# Substitutions in a minibinder against a Bradyrhizobium cupin domain-containing protein

The target was a cupin domain-containing protein from Bradyrhizobium.

Target sequence: MKFAYLGSVIMLLAAPLRAGENGIVEKPILSTSTTAIDQPLVLSLDDPQVTVSVYEIRPGTVLPEHQHKYPRYGYVLSGQLRVTYTATGRSDVYGPGDFVVEAIERWHTGRAEGLEPVKLLVIDQVERGQKNIDIRK

Starting binder sequence: MKVTKEVEFYLIFNEEEIGEKARAKSEEEANKALKLLPGNKLRIEVQAKLIEDGDDEYLAVKFIAEIISEEEEE

The predicted pose of the binder on its target:
């Protein structure tokens, strides 16, 4: 049984790339055309609006069950956020430096885990004037 | 699905640019780009990366919006 190692490198090339010229370094986080649960990232907007917000969630808070009708993108600035999808029980955890394309029209809950507040930079792509959160009643 | 036109734009943030005024500026730039495509069915590709430039660090979020042909997407 000794092998095999093969090395199909698969091109792990990832490169821990060296800092670029002139000291500029680019570190990719995410490149996708789908949401965190693999839905196509597609929308139709008559009067588009992008809004950018910062949210802070106290440690231990459990957000009410909610969903988003429009695309929402999150970047975790601090803390640990657990997202649990109601229908499937799937749970994902996001920490500082993680970027998430949130699920569209899927009920989920969020929990701020750990001892630090969860701080999120949030980008919404909506119809002008519309909110992008629907709380389950 | 058939792509007939693409528009791309960026949102750039650092800790000094996360305040409300700086966020409104990023919103304005993005919204200008989106006005070129109103009323279209769009497929979005998003690319997020960190850029370190000396002592400065930025989050750059690039959006590529592709117009999807109306008749052939069905």
């Amino acid at each position: 049984m000794k092998f095999a190692y093969l090395g199909s490198v698969i091109m792990l090339l990832a490169a821990p790339l060296r800092a670029g010229e002139n000291g500029i370094v680019e570190k990719p986080i995410l490149s996708t055309s789908t949401t965190a649960i693999d839905q196509p990232l597609v929308l139709s907007l008559d009067d588009p609006q992008v809004t950018v917000s910062v949210y802070e969630i106290r440690p231990g808070t459990v957000l009410p069950e909610h969903q988003h009708k429009y695309p929402r993108y999150g970047y975790v600035l601090s803390g640990q956020l657990r997202v649990t999808y109601t229908a499937t029980g799937r749970s994902d955890v996001y920490g500082p430096g993680d970027f998430v394309v949130e699920a569209i029209e899927r009920w989920h809950t969020g929990r701020a885990e750990g001892l630090e507040p969860v701080k999120l930079l949030v980008i919404d792509q909506v119809e002008r004037g519309q909110k992008n959160i629907d709380i389950r009643k | 699905m058939k792509v007939t036109k693409e528009v791309e734009f960026y949102l750039i943030f650092n800790e000094e640019e996360i305040g409300e005024k700086a966020r409104a500026k990023s919103e304005e730039e993005a919204n200008k780009a989106l006005k070129l495509l109103p009323g279209n069915k769009l497929r979005i590709e998003v690319q997020a990366k960190l850029i370190e430039d000396g002592d400065d660090e930025y989050l750059a979020v690039k959006f590529i919006a592709e117009i999807i042909s109306e008749e052939e997407e069905e």

All structures and binding outcomes here were computed, and none was measured in an experiment.

## 1. Gln47Leu

The interaction between the target and the Gln47Leu mutant was predicted to be unaffected. On the binder's second strand, leucine rested against target Ser31 just as glutamine had, suggesting that this contact did not need an amide. The starting design remained the baseline.

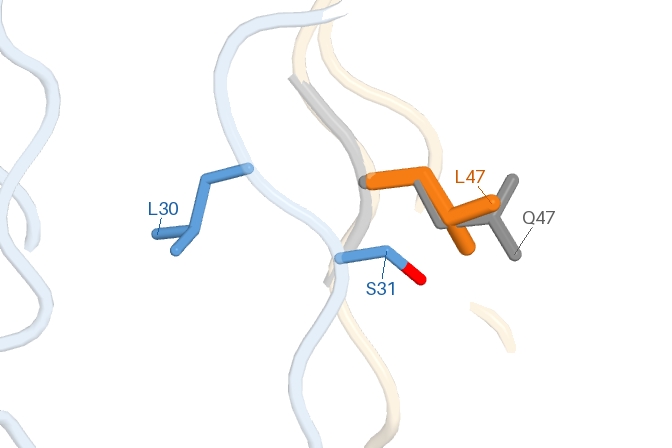
Gln47Leu beside target Leu30 and Ser31, with the old side chain gray, the new one orange and target residues blue. The close-ups each come from a single predicted structure, whose polar contacts are dashed; a bond that most other predictions lack is treated as absent in the text.

## 2. Glu27Met and Leu50Lys

The predicted effect of Glu27Met with Leu50Lys, judged against the baseline, was neutral. In the binder's first helix, Met27 gave up glutamate's hydrogen bond to the target Val52 backbone but added contact with target Val50. On the second strand, Lys50 lost leucine's packing with target Ile29 while keeping its backbone bond to target Lys27. Neither substitution was kept.

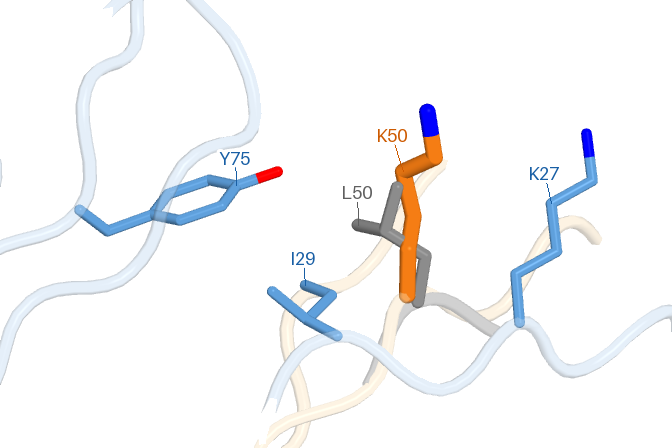
Leu50Lys with target Lys27, Ile29 and Tyr75.

## 3. Glu45Ser

In the Glu45Ser mutant, predicted recognition of the target was far poorer, and no reliable bound arrangement emerged. Binder Glu45, on the second strand, had only grazed target Ser31, Thr32 and Ser33, so its contacts did not explain a loss this large. The shorter serine may have given less support to a strand that paired with the target. Glutamate stayed.

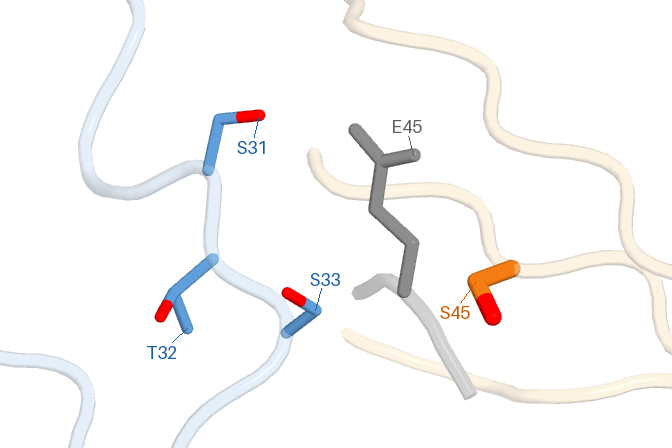
Glu45Ser laid onto the earlier design's pose, with target Ser31, Thr32 and Ser33.

## 4. Ala30Phe

With Ala30Phe in the binder, predicted affinity held. Alanine in the first helix had touched target Val50, and the larger ring also reached target Pro48 and Gln125. Elsewhere on the helix, binder Glu27 lost its packing with target Val52 and binder Lys35 its salt bridge to target Asp47, possibly offsetting the added surface. The baseline was unchanged.

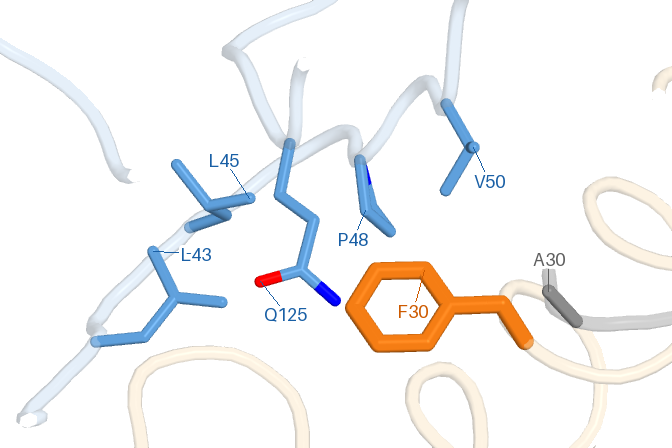
Ala30Phe with target Leu43, Leu45, Pro48, Val50 and Gln125, the old binder laid onto the new pose.

## 5. Arg23Met

Once the binder acquired Arg23Met, the modelled complex was as stable as before. Arginine in the first helix had lain across target Val52, Ser53 and Val54 and hydrogen-bonded to the Val52 backbone. Methionine retained only the packing with Val52 and Ser53, which suggested that a long aliphatic chain was enough here. It was not carried forward.

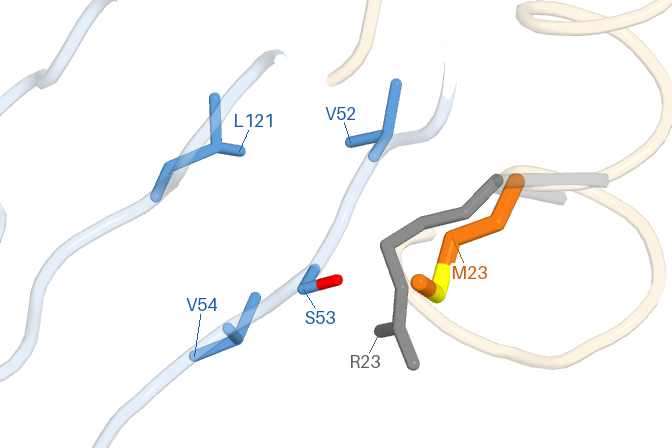
Arg23Met with target Val52, Ser53, Val54 and Leu121.

## 6. Pro38Ala

The predicted outcome of Pro38Ala for engagement of the target was an improvement. Proline, in the loop between the binder's first helix and second strand, had made no lasting contact, whereas alanine settled against target Pro48. Removing the ring may have freed the loop to fit more closely just ahead of binder Gly39, which bonded to the target Leu45 backbone. The gain came despite loss of the salt bridge from binder Lys35 to target Asp47. This mutant became the baseline.

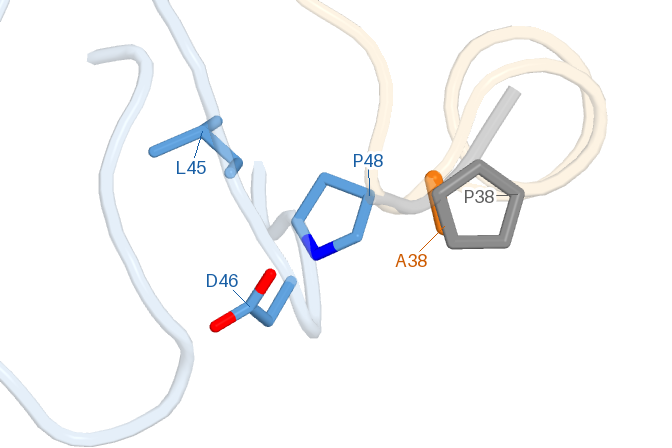
Pro38Ala with target Leu45, Asp46 and Pro48.

## 7. Arg43Phe and Leu59Asp

The predicted interaction between the target and the Arg43Phe, Leu59Asp mutant suffered severely, leaving no dependable pose. Binder Arg43, on the second strand, had merely brushed target Leu41, while binder Leu59, on the third, had sat against target Tyr75. A carboxylate is costly to bury beside an aromatic ring and aspartate favors strands poorly, so Leu59Asp was the likelier cause, although the pair was not separated. Both were dropped.

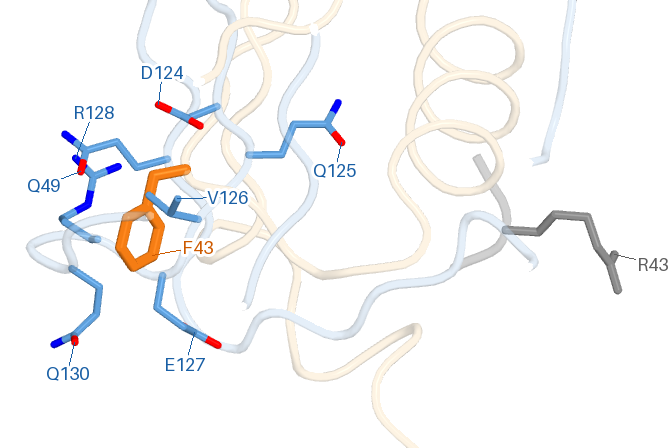
Arg43Phe laid onto the earlier design's pose, with target Gln49, Asp124, Gln125, Val126, Glu127, Arg128 and Gln130.

## 8. Ile18Val

The effect of Ile18Val on computed binding was neutral. In the loop before the binder's first helix, isoleucine had skimmed target Val54 and Leu77, and valine skimmed Val54 and Leu121. With such loose contact, one carbon fewer apparently cost little. The baseline kept isoleucine.

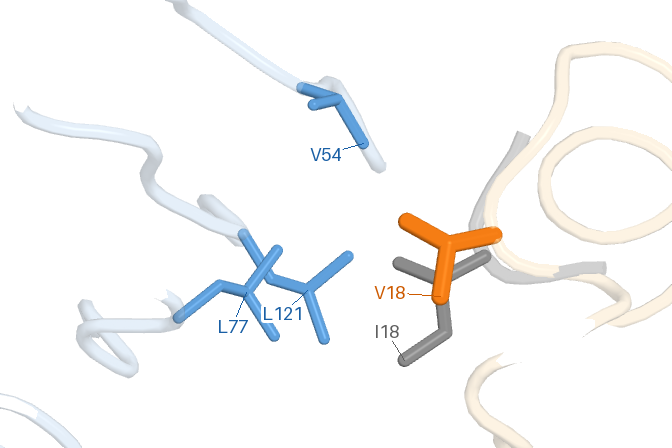
Ile18Val with target Val54, Leu77 and Leu121.

## 9. Arg23Met with Ala38 in place

In the Arg23Met mutant of the new baseline, predicted recognition was intact. Here binder Arg23 already lacked its hydrogen bond and simply lay along target Val52, Ser53 and Val54. Methionine covered the two valines, again implying that nonpolar contact mattered more than charge. Arginine stayed.

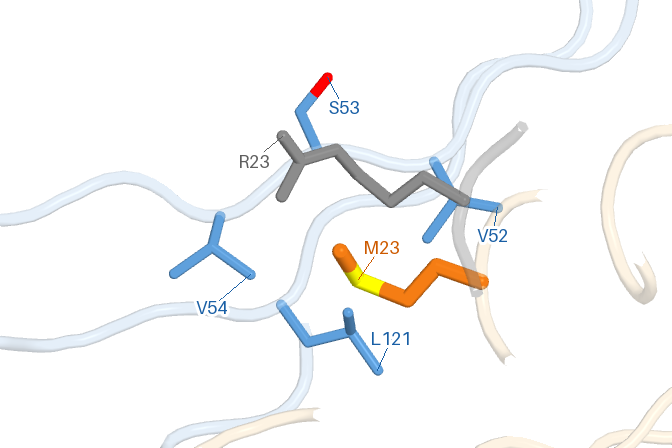
Arg23Met with target Val52, Ser53, Val54 and Leu121.

## 10. Glu52Met

When Glu52Met was put into the binder, predicted affinity held steady. Near the end of the second strand, glutamate had formed a salt bridge with target Lys27. Methionine lost it but lay against target Val25 and Lys27 and preserved the backbone bond to Val25. The ion pair therefore seemed replaceable, and the baseline stood.

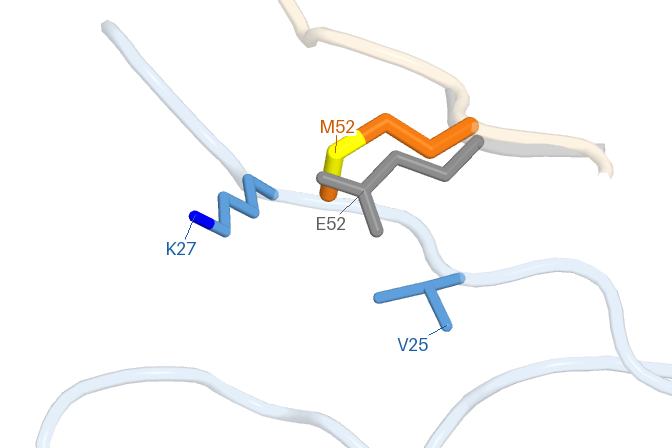
Glu52Met with target Val25 and Lys27.

## 11. Lys35Glu and Glu52Trp

After the binder acquired Lys35Glu and Glu52Trp, the complex was predicted to be about as stable as before. In the first helix, Glu35 turned a like-charge approach to target Arg128 into a salt bridge. Binder Trp52 gave up the bridge to target Lys27 and rested on Val25 and Lys27, while binder Arg23 and Glu27 lost some packing. These changes may have cancelled, or each may have counted for little. Neither substitution was retained.

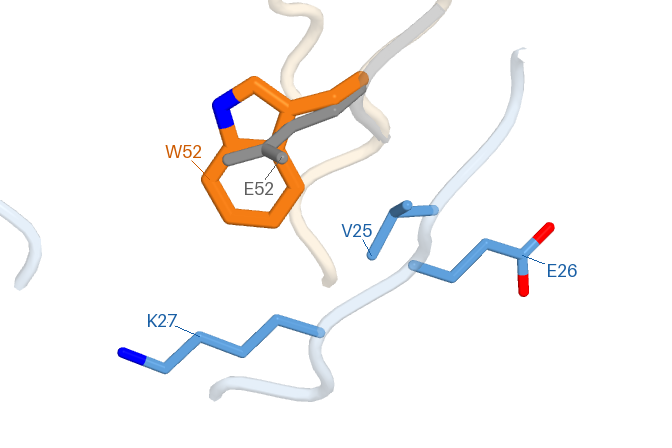
Glu52Trp with target Val25, Glu26 and Lys27.

## 12. Arg43Tyr and Ile68His

The modelled outcome of Arg43Tyr with Ile68His was no change in engagement. Binder Tyr43 leaned on target Val42, where arginine had only brushed Leu41. In a binder loop, His68 lost isoleucine's faint contact with that same valine. Tolerance of an aromatic ring at position 43 strengthened the suspicion against Leu59Asp in mutant 7. The baseline was unchanged.

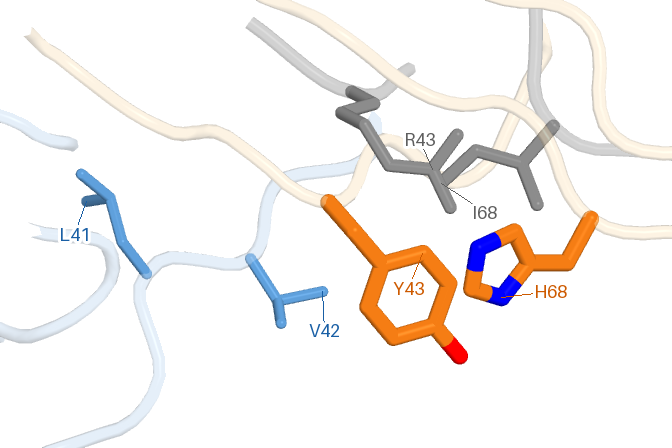
Arg43Tyr and Ile68His with target Leu41 and Val42.

## 13. Ile51Met

The interaction between the target and the Ile51Met mutant was unaffected in the prediction. Both side chains, on the binder's second strand, made only glancing contact with target Ile24, Val25 and Glu26, so methionine's flexibility apparently found nothing further to grip. Isoleucine stayed.

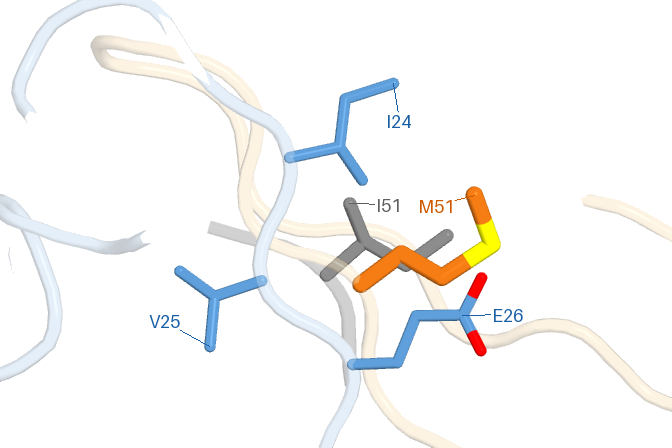
Ile51Met with target Ile24, Val25 and Glu26.

## 14. Lys35Arg

Judged against the baseline, the predicted effect of Lys35Arg was neutral. Arginine, like lysine, left a positive charge on the binder's first helix close to target Arg128. Together with mutant 11, this suggested that charge here had little influence. The substitution was not kept.

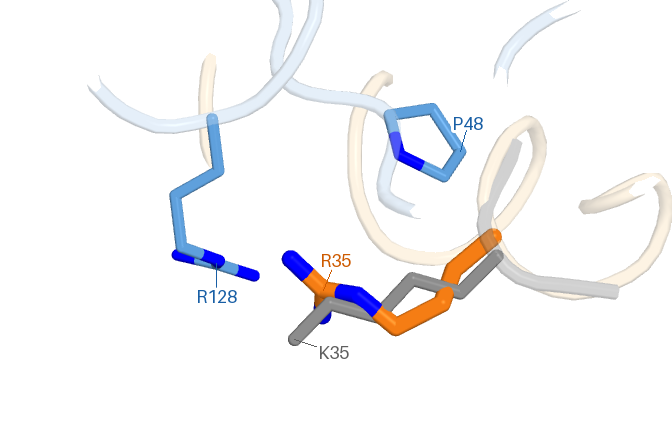
Lys35Arg with target Pro48 and Arg128.

## 15. Glu45Gln

In the Glu45Gln mutant, computed recognition of the target was intact. In this baseline, binder Glu45 hydrogen-bonded to target Ser31, and glutamine did the same. Set beside the large predicted loss with serine, this implied that the position needed reach or strand support more than negative charge. Glutamate remained.

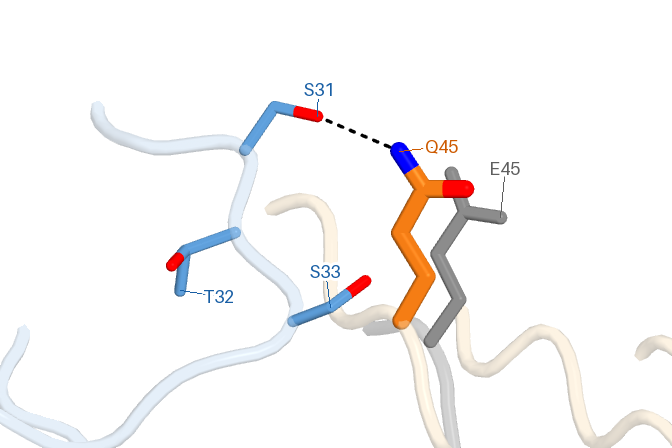
Glu45Gln with target Ser31, Thr32 and Ser33.

## 16. Asn31Ser

With Asn31Ser in the binder, predicted affinity rose. Asparagine in the first helix had pressed against target Gln49 and Val50 and hydrogen-bonded to the Val50 backbone. Serine kept that bond with less bulk, perhaps letting the helix seat better. Binder Leu34 now reached target Gln125, and binder Lys35 left target Arg128 and regained its bridge to Asp47, although binder Arg23 lost some packing. This mutant became the baseline.

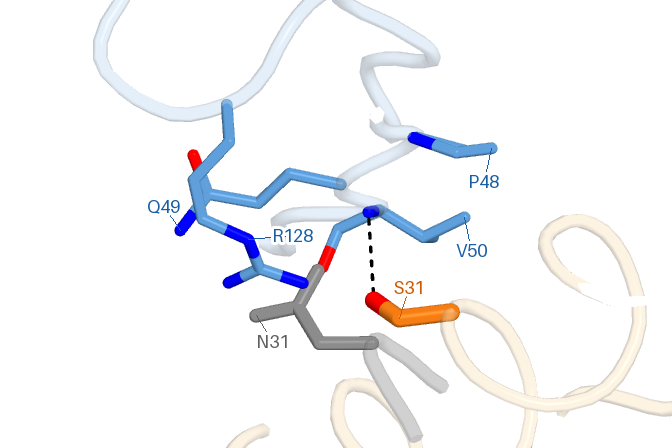
Asn31Ser with target Pro48, Gln49, Val50 and Arg128.

## 17. Val46Trp and Glu52Trp

Once the binder acquired Val46Trp and Glu52Trp, the modelled complex was less stable. In the middle of the second strand, valine had fitted against target Tyr73 and Phe99, and tryptophan extended to target Ile123 as well. Binder Trp52 kept its backbone bond to target Val25 but lost glutamate's packing and salt bridge with Lys27. Since Glu52Trp had been tolerated in mutant 11, crowding at position 46 was a plausible cause, though it was not isolated. Both were discarded.

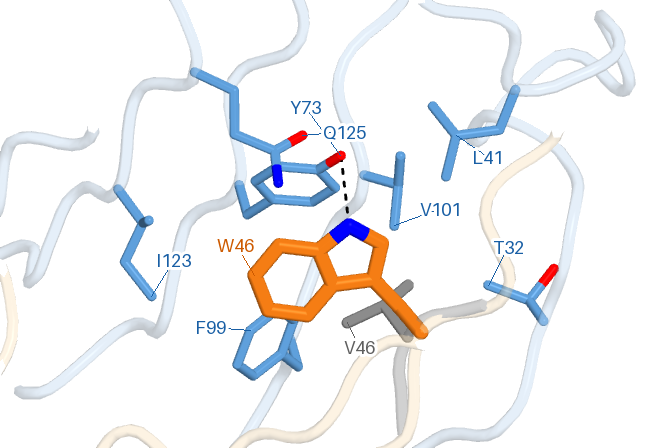
Val46Trp with target Thr32, Leu41, Tyr73, Phe99, Val101, Ile123 and Gln125.

## 18. Glu15Val and Ser26Leu

The predicted outcome of Glu15Val with Ser26Leu was improved engagement. Neither original binder residue had touched the target consistently. Val15, in a loop, now grazed target Tyr75 and Leu77, a nonpolar surface better suited to it than to glutamate. Leu26 still made no lasting contact, but leucine could have steadied the first helix. Binder Ile18 and Arg23 both gained packing with target Val54, while binder Leu11 lost target Ile123 and the bridge from binder Lys35 to target Asp47 lapsed. Credit could not be divided, and both substitutions entered the baseline.

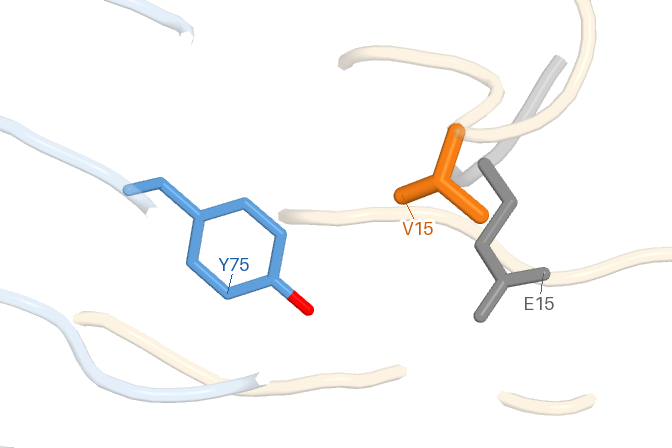
Glu15Val with target Tyr75.

## 19. Ile44Gln

The predicted interaction between the target and the Ile44Gln mutant was essentially unaffected. On the binder's second strand, glutamine preserved isoleucine's backbone bond and packing with target Leu41, added contact with Leu43, and hydrogen-bonded to target Tyr73 and Gln125. Those bonds may only have repaid the cost of taking an amide out of water. Isoleucine stayed.

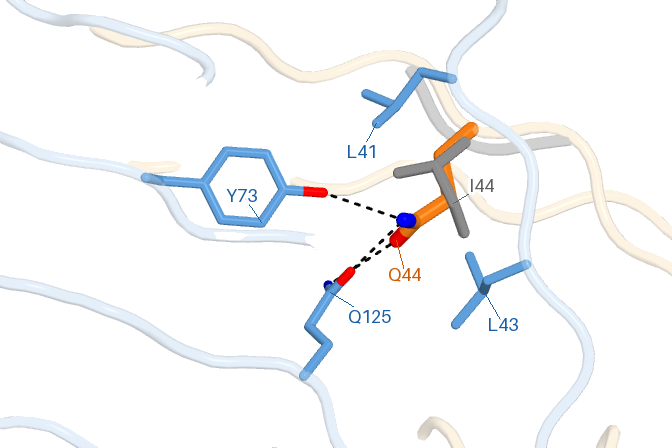
Ile44Gln with target Leu41, Leu43, Tyr73 and Gln125.

## The resulting design and what the predictions favored

The best design was mutant 18, carrying Glu15Val, Ser26Leu, Asn31Ser and Pro38Ala. Its predicted binding was far better than the starting design's, with a confidently modelled interface.

Final binder sequence: MKVTKEVEFYLIFNVEEIGEKARAKLEEEASKALKLLAGNKLRIEVQAKLIEDGDDEYLAVKFIAEIISEEEEE

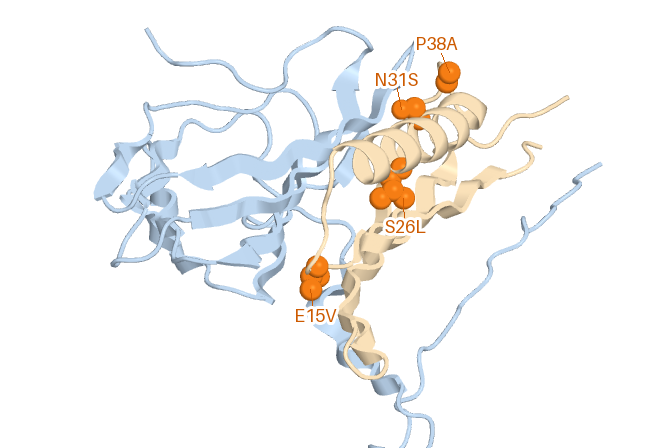
The whole final complex, with the target pale blue, the binder pale orange and side chains that differ from the start as orange spheres.

The predictions favored a binder built around strand pairing. The backbones of binder Gly39, Leu42, Ile44, Val46, Ala48, Leu50 and Glu52 bonded to the target along Val25 to Thr32 and Leu41 to Leu45. Beside that seam, binder Val46, Ala48, Leu59, Val61 and Phe63 covered target Tyr73, Tyr75, Phe99 and Ile123 with nonpolar side chains. Binder Phe13, Ile18 and the long chain at 23 covered target Val52, Val54, Leu77 and Leu121, though several of these hydrophobic positions were never varied.

Near target Pro48 and Val50, the predictions preferred a small hydrogen-bonding serine at binder position 31 and alanine over proline at 38. Valine at 15 and leucine at 26 helped as a pair. Position 45 was best left long and polar, with or without a charge, whereas charges at 23, 35 and 52 appeared dispensable.

The changes to avoid were serine at 45 and, less certainly because each came with a second substitution, aspartate at 59 and tryptophan at 46. Extra contacts alone, as with phenylalanine at 30 or glutamine at 44, did not raise predicted affinity.